A helical minibinder against the ferredoxin-type protein NapF

A proline, lodged between a cysteine and a valine in a loop, is the landmark of this site on NapF from Alphaproteobacteria. The rest of the site mixes nonpolar side chains, exposed backbone and acidic residues. All structures and outcomes described here come from computation, and none has been measured.

Target sequence: MPIPTSRRDFLRGSLRGGEFLRPPGARPAGFERACTGCGDCAAACPEAIIQTDNRGAVRLDLALGACTFCGDCARACPTDALSADRLGDWPWVATISAECLSLNAVSCRACEDACEPRAIRFRPALGGRAQPIVDDEGCTGCGGCISICPVGAVSLSHRAPAECEVTQ

Starting binder, 83 residues: DHHVIHVFHLMVERVNLMKRKVRKLRRKVKRDKKNRKRQRRILRRAKRRLRRMRRIFKKLMRLMAKNHPKARAVVDEFIDKLQ

Backbone model:
């Protein structure tokens, strides 16, 4: 039974290296240089899910709740670290790993219950299991499913690029 | 077995994290008269998430304990910790 190795690993999900999840509107490059750590975005967040990272910048902590994509964080930011112009650039979708209780014969629907866009459903499988299925098009990447998962099986992954190829 | 009780511990830790957030927000509502209406809205949302978490985890704990005698022996103790 895999268990998250640290709080940092759990909060990052599928993120790589020392990267932290940044609030909506974040610069894709140079975020740590642009963010002064002032905390204005955290004070503005109506879900209270923005925390300081261990390097003096800010991060989104989805263990504390879900993002509503209101944009208040970007509007409060005094620098170009967060900008309202980038609110549409949210590339994250939920992914569910093998630790999922429903894949291990324990009937659990916590993530489906917490998913406001109804992007998560379950398909019956053998042995009393059920496979969680995330609809990439329906998923907003809000993280509501992450804090409610009892085993840390839910993380965010970068959305796959649009497909132009036809498989034959 | 031991993996079931470990999951109970993880559930309690998640609830405790949210409880701490709610306590912090309640203190902020008391202190910050200037933005009290907004802070109350934030607190109300956090309380709602906590209630949902308790409801779901209580149901899961009972379900998971059903066929595991060691977990069944302790499940009510863990359910009390969710409160």
């Amino acid at each position: 039974m895999p268990i998250p190795t640290s709080r940092r690993d759990f909060l990052r999900g599928s993120l790589r290296g020392g990267e932290f999840l940044r609030p909506p509107g974040a610069r894709p490059a140079g975020f740590e240089r642009a963010c002064t750590g002032c905390g204005d975005c955290a004070a503005a967040c109506p879900e209270a899910i923005i925390q300081t990272d261990n390097r003096g910048a800010v991060r989104l902590d989805l263990a504390l709740g879900a993002c509503t994509f209101c944009g208040d964080c970007a509007r409060a930011c005094p620098t170009d670290a967060l900008s309202a112009d980038r609110l549409g650039d949210w590339p994250w979708v939920a992914t569910i790993s093998a630790e999922c209780l429903s894949l291990n014969a324990v009937s659990c629907r916590a993530c489906e219950d917490a998913c406001e866009p109804r992007a998560i459903r379950f398909r019956p499988a053998l042995g009393g299991r059920a496979q969680p299925i995330v609809d990439d098009e329906g998923c907003t990447g809000c993280g509501g499913c992450i804090s409610i998962c009892p085993v840390g099986a839910v993380s965010l992954s970068h959305r796959a690029p649009a497909e132009c190829e036809v498989t034959q | 077995d031991h993996h079931v009780i470990h999951v109970f511990h993880l559930m309690v830790e998640r609830v405790n994290l949210m409880k701490r957030k709610v306590r912090k927000l309640r203190r902020k509502v008391k202190r910050d008269k200037k933005n009290r209406k907004r802070q109350r809205r934030i607190l109300r949302r956090a309380k709602r998430r906590l209630r949902r978490m308790r409801r779901i985890f209580k149901k899961l704990m009972r379900l998971m304990a059903k066929n595991h005698p060691k977990a069944r022996a302790v499940v009510d103790e863990f359910i009390d910790k969710l409160q």

That proline is target P150, and binder M11, F57 and L60 initially rest against it. The binder's first helix also covers target L64, while its second presents arginines to target E47, D72 and D113. Each mutant is built from and compared with the working design, the best one so far.

The first mutant combines R to L at position 45 with M to F at position 64, both in helix 2, and is predicted to be strongly deleterious. Leucine gives up the salt bridge to target E47, while phenylalanine meets target L101 and V106 as methionine does. Lost charge or a poorly fitting ring could be responsible, and this mutant cannot separate them.

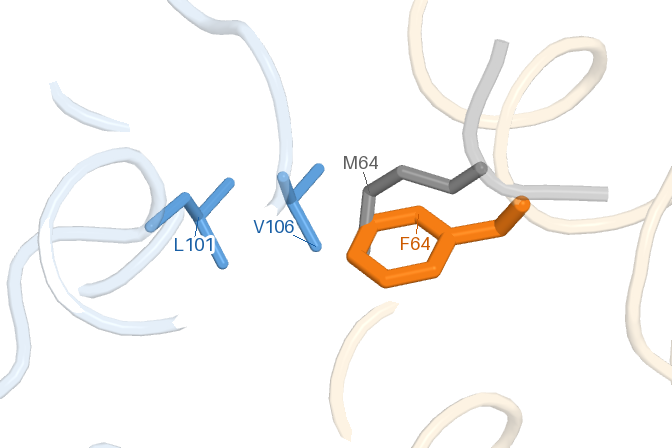
M to F at position 64 beside target L101 and V106, with the old side chain gray, the new one orange and target residues blue. Here and below, any dashes link polar atoms that lie close in one sampled model; the discussion ignores those that don't recur across predictions.

M to L at position 11, in helix 1, is also predicted to be strongly deleterious. Both residues touch target P150, but binder V7, F57 and L60 lose their respective contacts with target V151, I148 and C108. Branched leucine may disturb packing that flexible methionine accommodates.

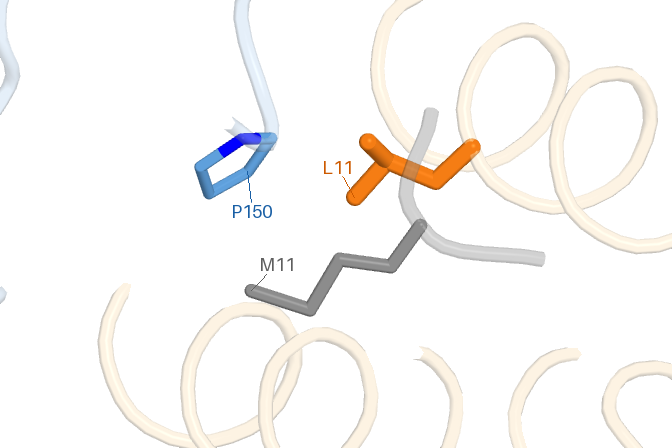
M to L at position 11, with target P150.

Pairing R to I at position 38 with R to F at position 52 is predicted to be neutral. These helix 2 positions lose their salt bridges to target D72 and D113. The new ring lies against target D113 and I148, and binder K21 gains a salt bridge to target E47, which may compensate.

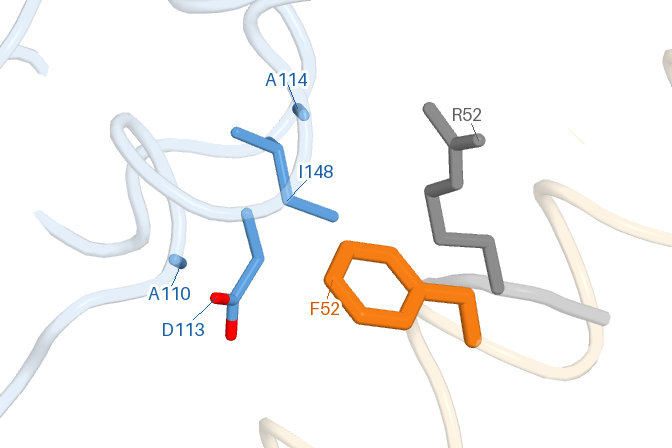
R to F at position 52, with target A110, D113, A114 and I148.

K to S at position 21 together with R to I at position 49 is predicted to be highly deleterious. The helix 1 lysine hydrogen bonds to the backbone of target E47 and L64, and the helix 2 arginine to target S147. Their replacements only graze the target around L64, suggesting that a long polar side chain matters at one or both positions.

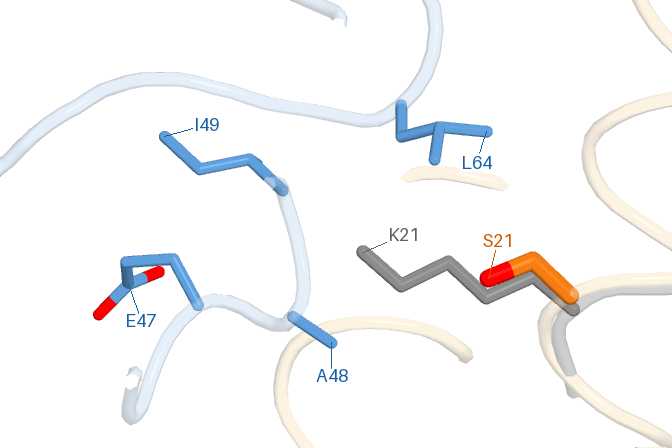
K to S at position 21, with target E47, A48, I49 and L64.

For L to F at position 63, in helix 2, the prediction is neutral. Either side chain rests on target S107, whose small polar group appears to offer a larger ring nothing extra.

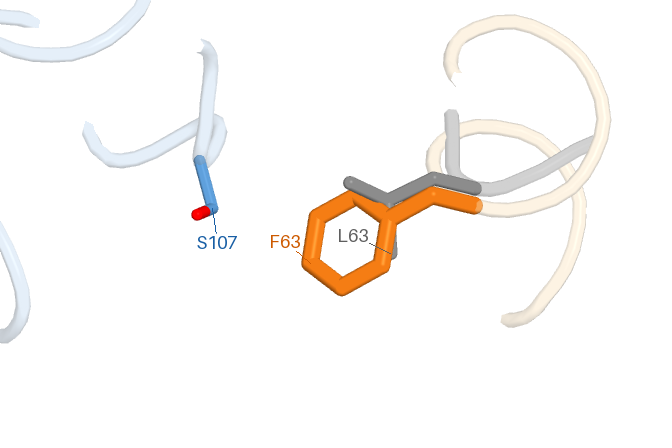
L to F at position 63, with target S107.

I to K at position 42, in helix 2, is predicted to be beneficial. Lysine keeps isoleucine's contact with target P46 and adds hydrogen bonds to the backbone of target A42 and A43. Its hydrocarbon stem probably serves the proline while its amino group reaches carbonyl oxygens on this short helical turn. This mutant becomes the working design.

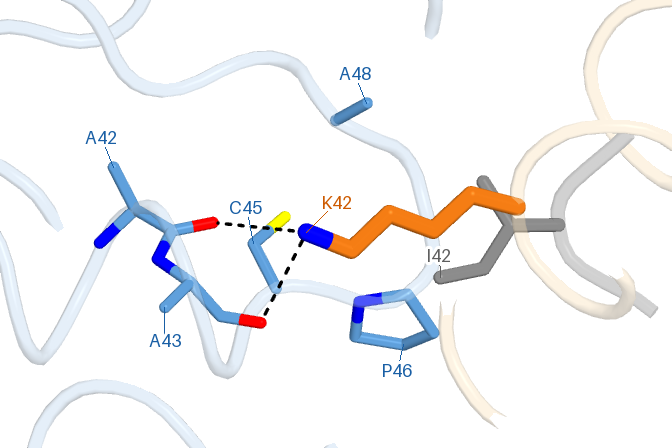
I to K at position 42, with target A42, A43 and P46.

Reversing a charge in helix 3, E to K at position 77, is predicted to be neutral. Neither residue is in lasting contact with the target, and the substitution is not kept.

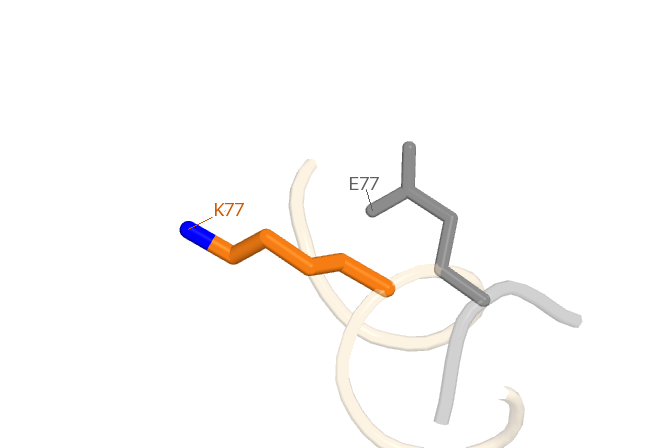
E to K at position 77, with no target residue near enough to draw.

M to I at position 18 with K to L at position 42 is predicted to be strongly deleterious. In helix 1, position 18 still meets target L64. Leucine retains target P46 but cannot make lysine's hydrogen bonds, and the binder shifts on the target. This agrees with a role for those bonds, although branching at position 18 may contribute.

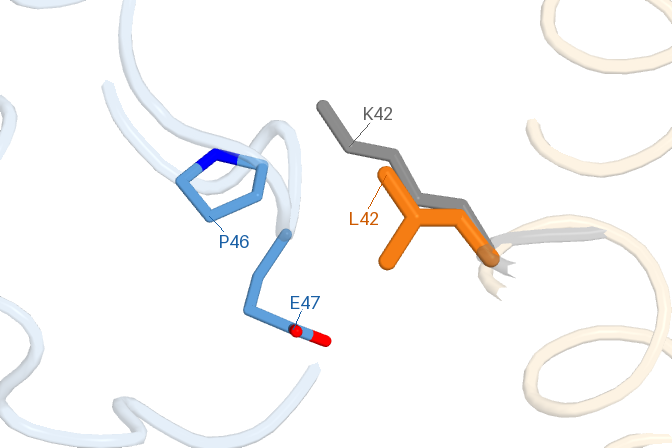
K to L at position 42 near target P46 and E47, with the old binder overlaid on the new pose.

A mutant carrying R to H at position 45 and F to V at position 57 is predicted to be neutral. Histidine forfeits the salt bridge to target E47, and valine, also in helix 2, leaves target I148 and only brushes P150. New packing of binder R52 on target I148 and binder M53 on target P150 may offset the losses.

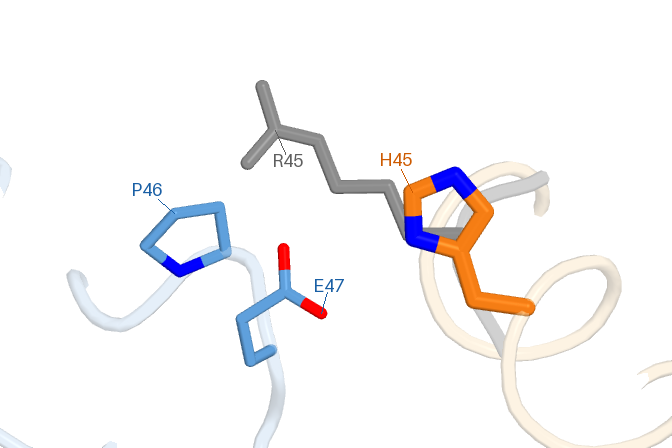
R to H at position 45, with target P46 and E47.

R to K at position 45 is likewise predicted to be neutral. Lysine preserves the positive charge and the salt bridge to target E47. The working design keeps arginine.

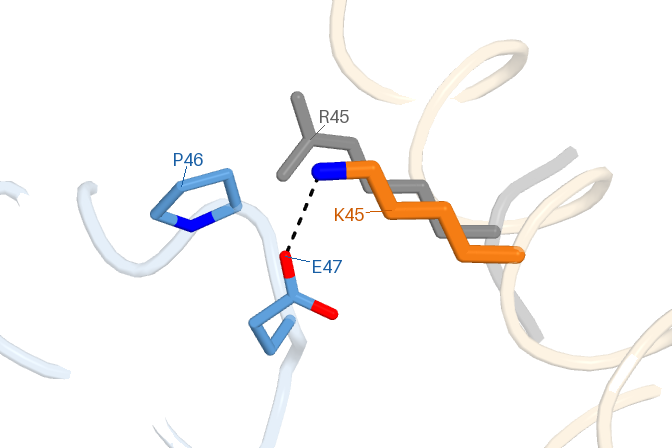
R to K at position 45, with target P46 and E47.

Combining R to Y at position 45 with I to P at position 56 is predicted to be severely deleterious. Both positions disengage, removing the salt bridge to target E47 and isoleucine's packing on target A110, D113 and I148. The binder moves, and helix 1 meets the target's N-terminal residues. Proline lacks a backbone amide hydrogen and plausibly distorts helix 2, though its effect is not isolated.

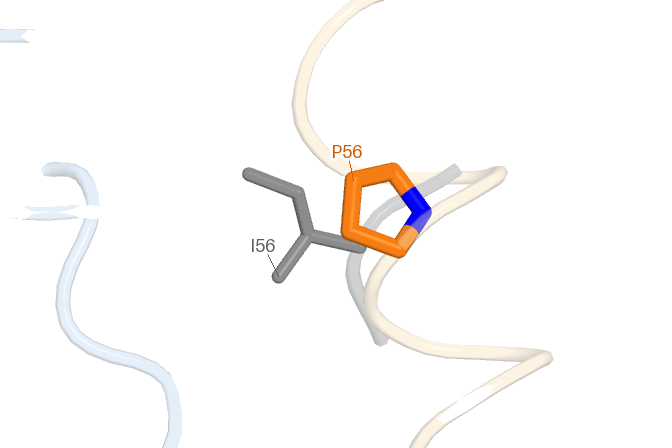
I to P at position 56, with the old binder overlaid on the new pose and no target residue near enough to draw.

On its own, R to W at position 49 is predicted to be strongly deleterious. Arginine pairs with target E47 and lies along target G65 and A66, whereas the mutant cannot be placed reliably on the target. A bulky, uncharged ring may not fit beside this loop, but there are no dependable new contacts to show it.

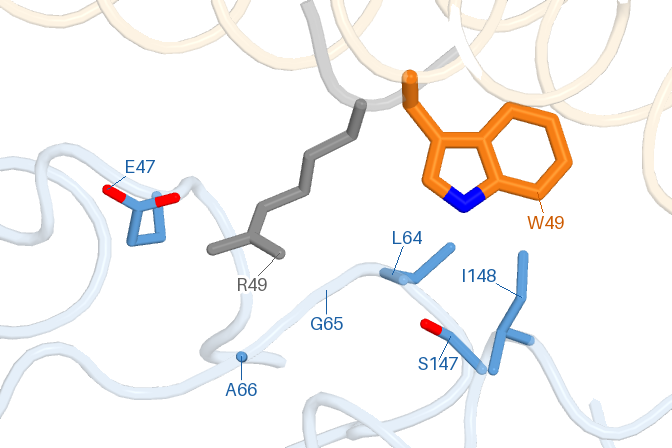
R to W at position 49, overlaid on the earlier pose, with target E47, G65, A66 and S147.

L to F at position 63, now in the presence of binder K42, is again predicted to be neutral. Contact with target S107 persists, and nothing else at the interface changes.

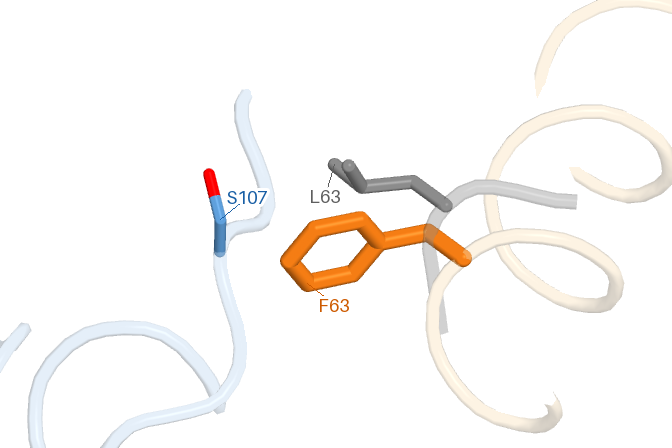
L to F at position 63, beside target S107.

Together, L to Q at position 60 and L to R at position 63 are predicted to be beneficial. Glutamine trades leucine's contact with target C108 for packing on target R109 and A110, and hydrogen bonds to the target's R109 backbone and D113. Arginine adds a hydrogen bond to target S107, despite approaching the like charge of target R109. Nearby in helix 2, binder K59 gains a salt bridge to target D113. This edge of the site seems to suit polar partners, though neither substitution can be credited alone. Both enter the working design.

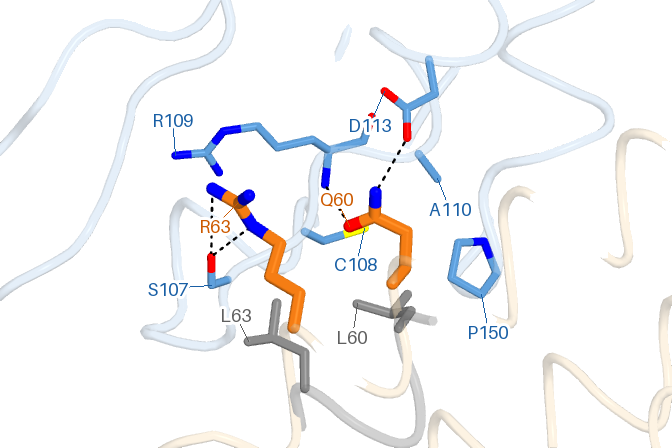
L to Q at position 60 and L to R at position 63, with target S107, C108, R109, A110 and D113.

R to I at position 45 is predicted to be neutral. Isoleucine lies against target P46 and E47 without the salt bridge, which therefore appears dispensable here. This casts some suspicion on binder F64 in the first mutant, although that mutant has a different background and leucine at position 45.

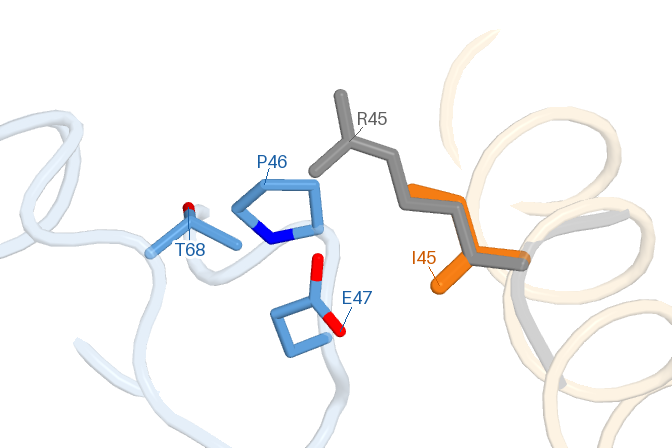
R to I at position 45, with target P46, E47 and T68.

The prediction for F to H at position 57 is neutral too. Histidine stays against target I148 and hydrogen bonds to its backbone, while binder R14 loses a bond to the backbone of target S147, perhaps an even exchange.

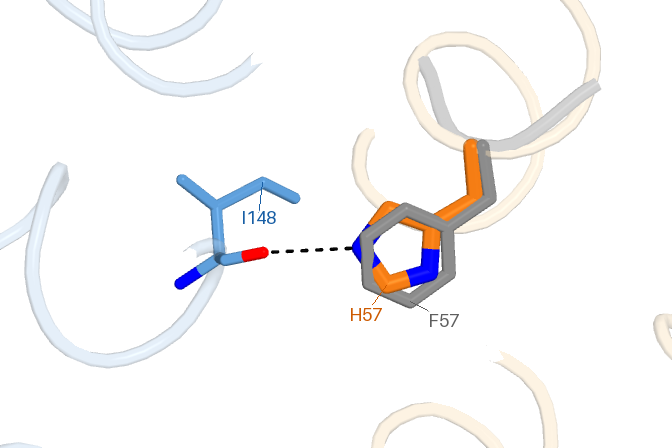
F to H at position 57, with target I148.

R to Y at position 38 is predicted to be neutral. Where arginine simply touches target A43, tyrosine contacts both A43 and A44 and hydrogen bonds to their backbone. The contacts do not explain why this brings no gain.

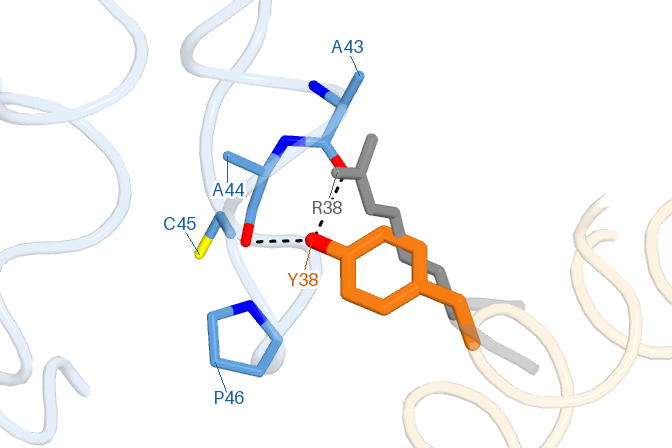
R to Y at position 38, with target A43, A44, C45 and P46.

The best design overall carries I to K at position 42, L to Q at position 60 and L to R at position 63. Relative to the start, the combination is predicted to be strongly beneficial, and its interface is modelled with confidence.

Final binder: DHHVIHVFHLMVERVNLMKRKVRKLRRKVKRDKKNRKRQRRKLRRAKRRLRRMRRIFKKQMRRMAKNHPKARAVVDEFIDKLQ

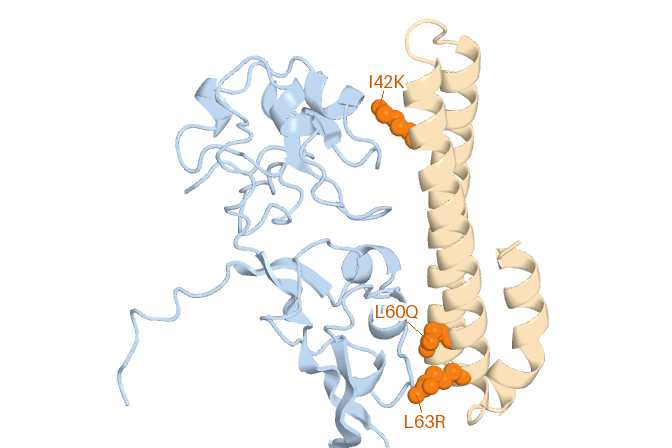
The final complex, with the target pale blue, the binder pale orange and side chains that differ from the start as orange spheres.

The predictions favor a nonpolar centre bordered by long side chains that donate hydrogen bonds, often to the target's backbone. In the centre, binder M11 covers target P150, binder M18 meets target L64, and binder M53 and I56 meet target I148. Around it, they favor lysine at position 42 for the backbone of target A42 and A43, arginine at position 49 for target E47, and the binder's Q60 and R63 together for target S107, R109 and D113. Binder K21 and M64 seem worth retaining, although, as for M18 and I56, the evidence comes only from paired substitutions.

Binder positions 38, 45, 52, 57 and 77 each accept at least one quite different side chain, and an extra hydrogen bond does not guarantee a gain. The predictions argue against leucine at position 11 and tryptophan at position 49 and, less directly, against proline within helix 2, a short side chain at position 21, phenylalanine at position 64 and a purely nonpolar residue at position 42.